Designing a nanobody against a Caulobacter DUF7673 protein

The target was a DUF7673 domain-containing protein from Caulobacter. Its site was a largely helical surface, bordered by loops, that mixed charged and nonpolar side chains.

Target sequence: MCVIARDLNESDSAMPMDEETQIALSRLVALAMDDTGASKAAADFLLAWWNAGDLGGFDLTQLWLLDDLAAGDMIQVFAFVARNNVYPDVVMDRAEIEALVRRWRPDQALAD

Starting nanobody: EVQLVESGGGLVQAGGSLRLSCVASGITIENNAIAWYRQPPGNERDWVATIVEEHTYYADSVKGRFTVSRDNAKNTLYLQMNSLEPEDTATYYCWDQLNRIWGQGTLVTVSS

A model of the two together, with the target as the first chain:
Amino acid sequence: MCVIARDLNESDSAMPMDEETQIALSRLVALAMDDTGASKAAADFLLAWWNAGDLGGFDLTQLWLLDDLAAGDMIQVFAFVARNNVYPDVVMDRAEIEALVRRWRPDQALAD
Amino acid sequence: EVQLVESGGGLVQAGGSLRLSCVASGITIENNAIAWYRQPPGNERDWVATIVEEHTYYADSVKGRFTVSRDNAKNTLYLQMNSLEPEDTATYYCWDQLNRIWGQGTLVTVSS
Repeated sequence: MCVIARDLNESDSAMPMDEETQIALSRLVALAMDDTGASKAAADFLLAWWNAGDLGGFDLTQLWLLDDLAAGDMIQVFAFVARNNVYPDVVMDRAEIEALVRRWRPDQALAD
Repeated sequence: EVQLVESGGGLVQAGGSLRLSCVASGITIENNAIAWYRQPPGNERDWVATIVEEHTYYADSVKGRFTVSRDNAKNTLYLQMNSLEPEDTATYYCWDQLNRIWGQGTLVTVSS
């Protein structure tokens, strides 16, 4: 393991995700709102990050549905998730997450 | 200091058109992921359209009728709404995912 310490000058209270990763996440969110197989893969990834127990996990073979741009975006966000113990509502708005649930998990959105 | 301000809403007859503007101040919106959401009376805020870099995405209910665009020189996002229907009646919000800010909204009422 590299002994170089974590960068203590980063402001964890100001912005937990860098701009390049936020743009990658934004593309994945927009893709997830569409109706293709790639859209389903992006949505399954984001919803698994939010609540895999209720909304399902992510099947890694769904990566095969992504073009190079989308796959690169997912890899970049996955690296963020691997290094930061935060849920998507820290870096996305709840309305975005709720729209994804309504689109891809309608039984969960209609639970009442 | 950082804010988004929507304008251009109003009352329009079914079949008509409106152009909404979202003017950003305190930030630049070039390359940001910016979306339009709408909240019908008594309902949840729901996704309408997103622009991220050069890519645009639309909800099925507005495809072919609405067009999102960006004028970087004016730091402004537009939503051109054509063939309006009473079901399009809502308060329309712009959302900047990078800066995590909502505008205050502009009301669109479509009368039959």

All structures and outcomes here were computed, and none was checked by experiment. Residues were numbered sequentially along each chain, without an antibody numbering scheme.

At the start, the nanobody's CDR2 loop lay against target Arg27 and Ala30, while CDR3 reached from Gln22 and Ser26 to Asp93 and Glu96. Its framework also met target Met33 and Arg102. Each round mutated the best nanobody so far, called the template, and was judged against it.

Round 1 changed threonine 50 to tryptophan in CDR2, and the variant ranked far lower. Thr50 had rested against target Ala30, whereas the mutant could not be placed reliably on the target. The bulky indole probably did not fit the space that threonine had occupied.

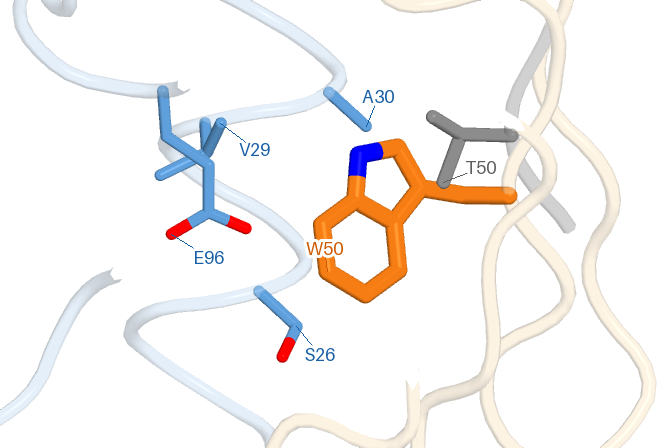
Threonine 50 to tryptophan, with the old side chain gray, the new one orange, and target Ser26, Val29, Ala30 and Glu96 blue. The close-ups each come from a single predicted structure, whose polar contacts are dashed; the text follows the consensus of the predictions, so the two can differ.

Round 2 combined isoleucine 34 to methionine in CDR1 with glutamine 97 to arginine and arginine 100 to tryptophan in CDR3. Predicted affinity increased, and this became the template. Binder position 34 made no lasting contact before or after. Arg97 kept glutamine's hydrogen bond to target Ser26, added others to Gln22 and the Val91 backbone, and formed a salt bridge with Glu96, which lost its hydrogen bond to binder Trp95. Trp100 traded hydrogen bonds to the target's Val90 and Met92 backbone for packing against Val91, Met92 and Asp93. A positive charge beside Glu96 plausibly helped, although this round isolated no single mutation.

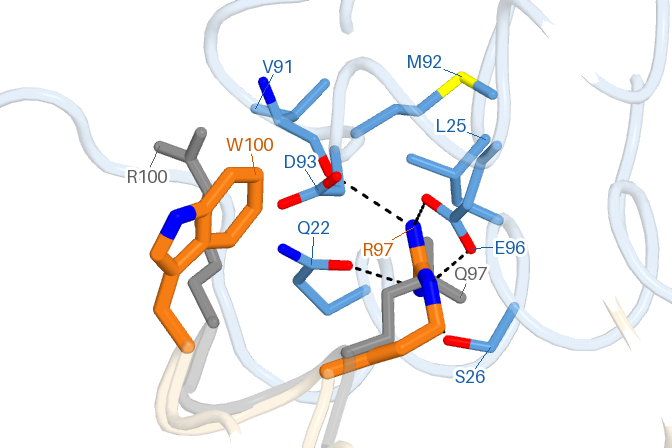
Glutamine 97 to arginine and arginine 100 to tryptophan, with target Ser26, Val91, Met92, Asp93 and Glu96.

Round 3 changed asparagine 31 to phenylalanine in CDR1, and glutamate 53 to isoleucine and histidine 55 to methionine in CDR2. It came out far behind in the prediction. Asn31 had grazed target Ile23, Glu53 had formed a salt bridge with Arg27, and His55 had leaned on Leu69. With all three made hydrophobic, no dependable complex emerged. The missing charge pair was one possible cause.

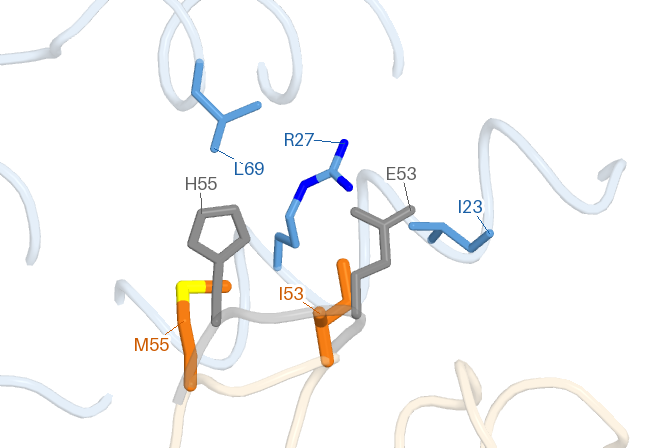
Histidine 55 to methionine and glutamate 53 to isoleucine, with target Ile23, Arg27 and Leu69.

Round 4, arginine 97 to leucine, was computed to be strongly unfavorable. Leucine's side chain could supply neither the salt bridge to target Glu96 nor the hydrogen bonds to Gln22, Ser26 and Val91, which likely explained why the nanobody's placement became uncertain.

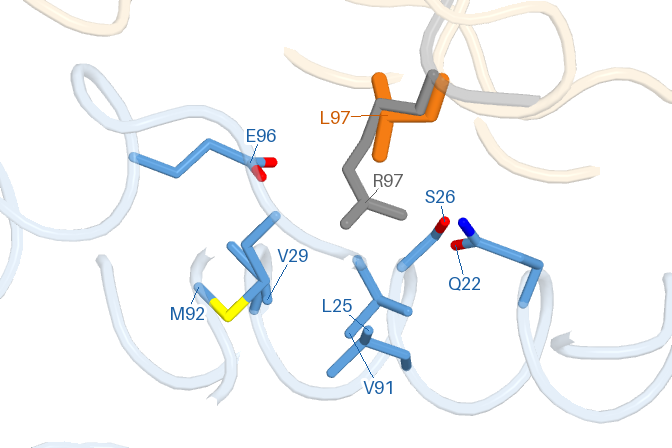
Arginine 97 to leucine, laid onto the template's pose, with target Gln22, Ser26, Val91 and Glu96.

Round 5 changed arginine 97 to lysine, and predicted affinity decreased. Lysine kept the salt bridge to target Glu96 but none of arginine's hydrogen bonds to other residues. The nanobody shifted, gaining framework contacts with target Asp93 and Ala95 while losing salt bridges to Arg102 and packing on Ala30. Charge alone seemed insufficient, perhaps because arginine's broad guanidinium group could reach more partners at once.

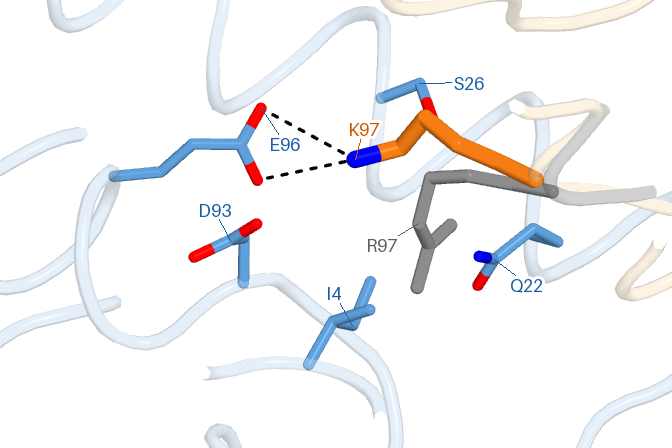
Arginine 97 to lysine, with the template laid onto the new pose near target Gln22, Ser26, Asp93 and Glu96.

Round 6 paired asparagine 32 to serine in CDR1 with valine 52 to alanine in CDR2. The pair ranked higher and was carried forward. Binder position 32 had no consistent contact in either form. Val52 had packed against target Ser26 and Arg27, while Ala52 only brushed Ala30. Elsewhere, binder Leu98 gained contact with target Ile23 and binder Trp102 with Ala95, while binder Glu44 lost its salt bridge to Arg102. These contacts did not clearly explain the gain.

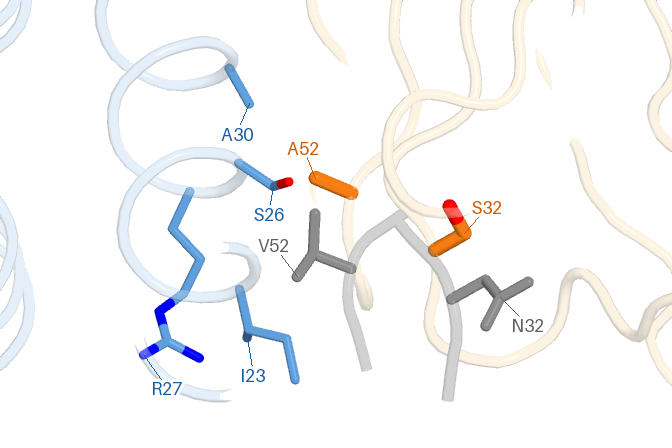
Valine 52 to alanine and asparagine 32 to serine, with target Ile23, Ser26, Arg27 and Ala30.

In round 7, arginine 97 to tyrosine came out behind in the prediction. Tyrosine still lay against target Ser26 and Glu96 and hydrogen bonded to the latter, as binder Tyr37 now did too. However, the salt bridge and the bonds to target Gln22, Ser26 and Val91 disappeared, along with some tryptophan packing on Asp93 and Ala95. A neutral ring apparently replaced only part of arginine's role.

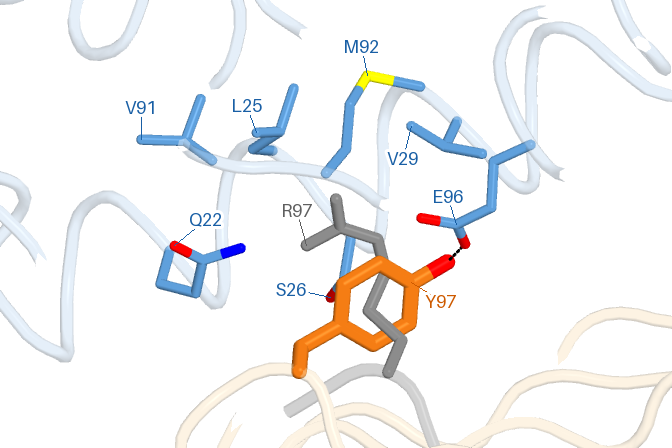
Arginine 97 to tyrosine, with target Gln22, Leu25, Ser26, Val91 and Glu96.

Round 8 changed tyrosine 57 to isoleucine in CDR2. This was computed to be favorable and entered the template. Ile57 retained tyrosine's packing on target Ala30 and Asp34 and also reached Met33. The branched aliphatic side chain may have suited this mostly nonpolar patch enough to offset two losses: binder Glu53's salt bridge to Arg27 and binder Leu98's contact with Gln22.

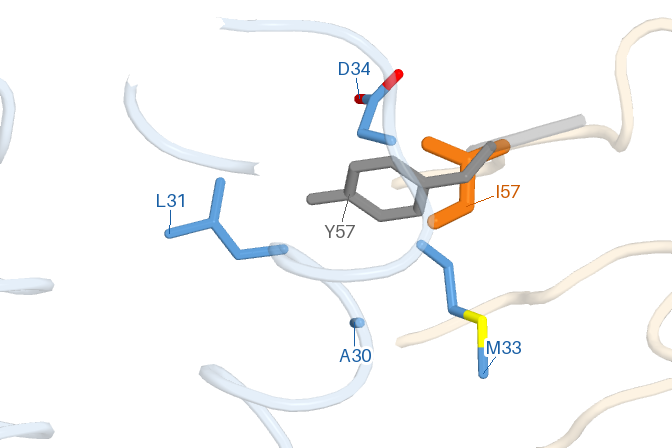
Tyrosine 57 to isoleucine, with target Ala30, Leu31, Met33 and Asp34.

Round 9 changed alanine 52 to phenylalanine. Predicted affinity increased greatly, giving a new template. Ala52 had by then no stable contact, whereas Phe52 packed against target Ser26 and Arg27. Neighboring Glu53 regained its salt bridge to Arg27 and packed against it, and binder Leu98 moved from target Ile23 to Gln22. The ring probably filled space against the helix and helped position Arg27 for charge pairing.

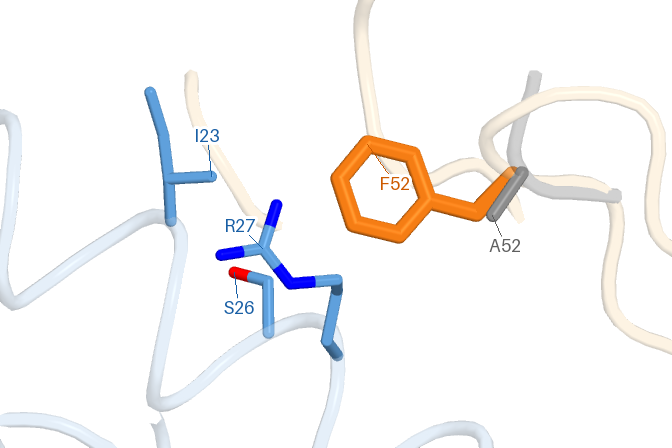
Alanine 52 to phenylalanine, with target Ile23, Ser26 and Arg27.

Round 10, leucine 98 to proline in CDR3, ranked far lower. Leucine had packed on target Gln22, which proline scarcely reached. Binder Glu53 lost its hold on Arg27, and binder Arg97 its packing on Met92, although Trp100 gained contacts with target Val90 and Asp93. Proline's restricted backbone may have distorted the loop next to Arg97.

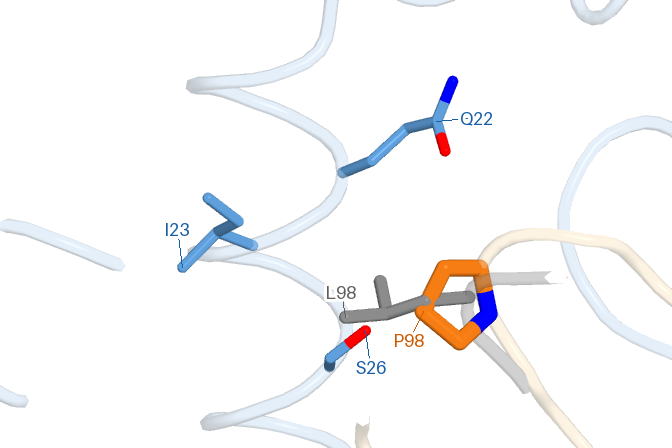
Leucine 98 to proline, with target Gln22, Ile23 and Ser26.

Round 11 changed arginine 97 to valine, and predicted affinity decreased sharply. No trustworthy bound arrangement was found. Short, nonpolar valine presumably left target Ser26, Glu96 and the Val91 backbone without their shared polar partner.

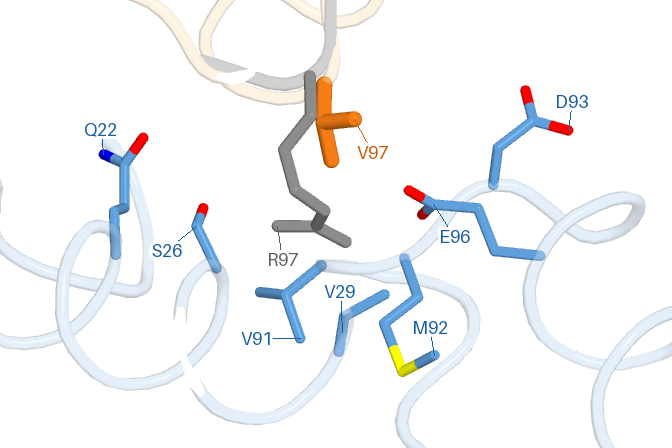
Arginine 97 to valine, laid onto the template's pose, with target Ser26, Val91, Met92 and Glu96.

Round 12 combined alanine 33 to phenylalanine in CDR1, isoleucine 57 to valine and arginine 97 to leucine. The set came out far behind in the prediction, with its placement unresolved. Ala33 had lightly touched target Ser26, so a ring might have crowded it, and valine offered less surface to target Ala30, Met33 and Asp34. Yet Leu97 alone had been very damaging in round 4, so the other mutations could not be judged.

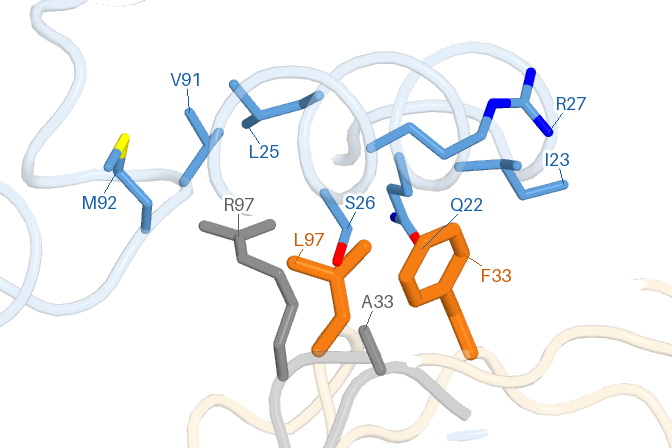
Arginine 97 to leucine and alanine 33 to phenylalanine, with target Ile23, Ser26, Arg27 and Val91.

Round 13 changed glutamate 53 to phenylalanine, tryptophan 95 to lysine and arginine 97 to histidine. Together they were computed to be highly unfavorable, and the complex was poorly defined. Glu53 had paired with target Arg27, Trp95 in CDR3 had covered Asp93 and Glu96, and Arg97 had linked Glu96 to Ser26. Disturbing all three probably removed too much of the interface, though their shares remained unknown.

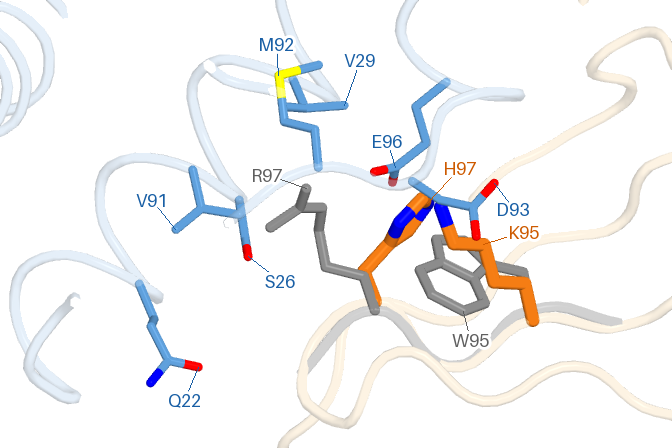
Arginine 97 to histidine and tryptophan 95 to lysine, laid onto the template's pose, with target Ser26, Asp93 and Glu96.

Round 14 tried arginine 97 to tyrosine on the current template, and it ranked far lower. Unlike in round 7, no credible placement survived the loss of arginine's bonds to target Ser26, Val91 and Glu96. The contacts did not explain why the penalty was larger in this background.

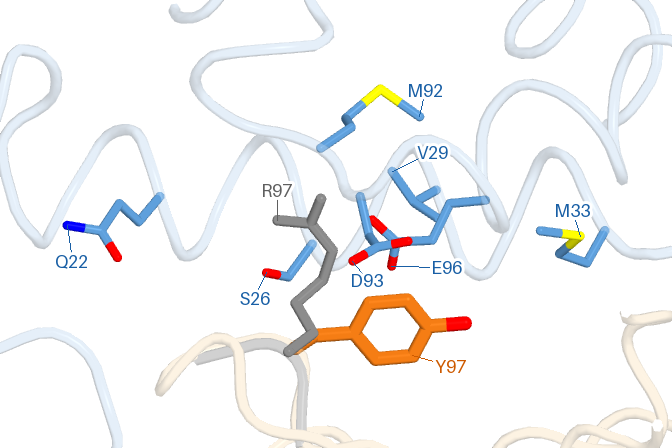
Arginine 97 to tyrosine, laid onto the template's pose, with target Ser26, Met92, Asp93 and Glu96.

Round 15 changed tryptophan 100 to tyrosine. Predicted affinity was essentially unchanged, and the template kept tryptophan. Trp100 had spread over target Arg6, Val91, Met92 and Asp93, while tyrosine packed on Met92 and hydrogen bonded to the backbone of Met92 and Asp93. The new bonds seemingly compensated for the reduced packing.

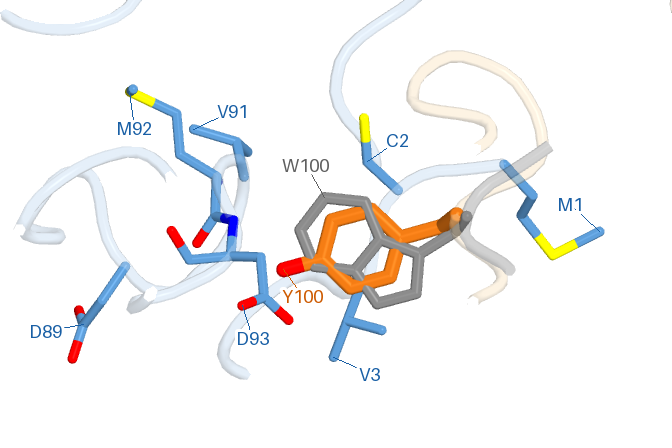
Tryptophan 100 to tyrosine, with target Val91, Met92 and Asp93.

In round 16, phenylalanine 52 to threonine came out behind in the prediction. Threonine gave up the packing on target Ser26 and Arg27 and only skimmed Ala30. Binder Glu53 lost Arg27 and binder Leu98 lost Gln22, supporting the inference that the ring stabilized contacts beyond its own.

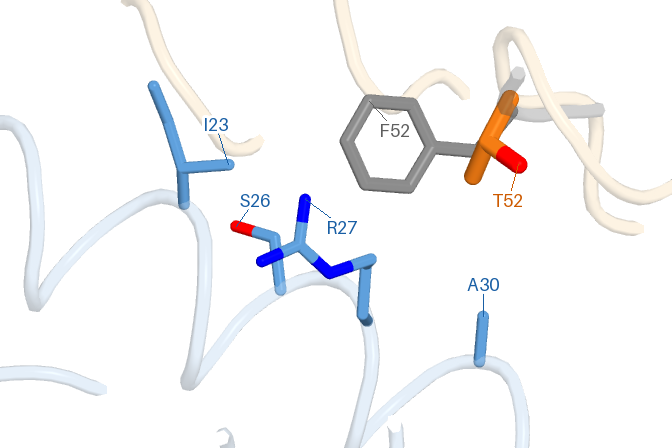
Phenylalanine 52 to threonine, with target Ile23, Ser26, Arg27 and Ala30.

The best design was the template from round 9, which ranked far higher than the start. Its new residues were Ser32, Met34, Phe52, Ile57, Arg97 and Trp100.

Final nanobody: EVQLVESGGGLVQAGGSLRLSCVASGITIENSAMAWYRQPPGNERDWVATIFEEHTIYADSVKGRFTVSRDNAKNTLYLQMNSLEPEDTATYYCWDRLNWIWGQGTLVTVSS

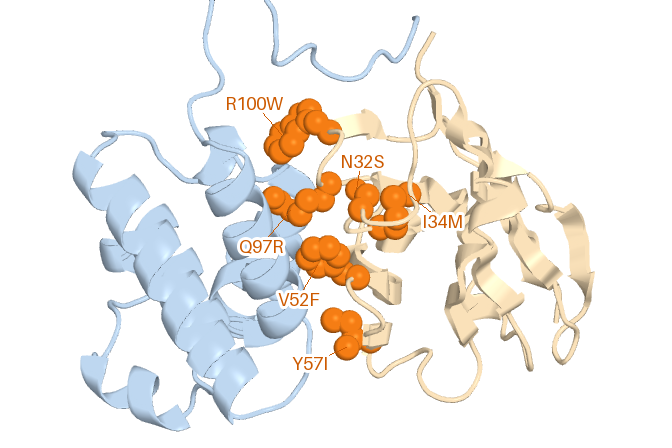
The final complex, with the target pale blue, the nanobody pale orange and the side chains that differ from the start as orange spheres.

Overall, the predictions favored arginine at binder position 97, where it joined target Ser26, the Val91 backbone and Glu96. In CDR2, they favored a large ring at 52 against target Ser26 and Arg27, and isoleucine at 57 against Ala30 and Met33. At binder position 100, tryptophan and tyrosine served about equally beside target Met92. The best model also retained binder Glu53 opposite Arg27, Leu98 on Gln22, Trp95 and Trp102 over Asp93, and acidic framework residues beside Arg102. The predictions argued against every tested replacement of Arg97, even lysine, and against tryptophan at 50, proline at 98, trading Phe52 for a small side chain, and making positions 31, 53 and 55 hydrophobic together.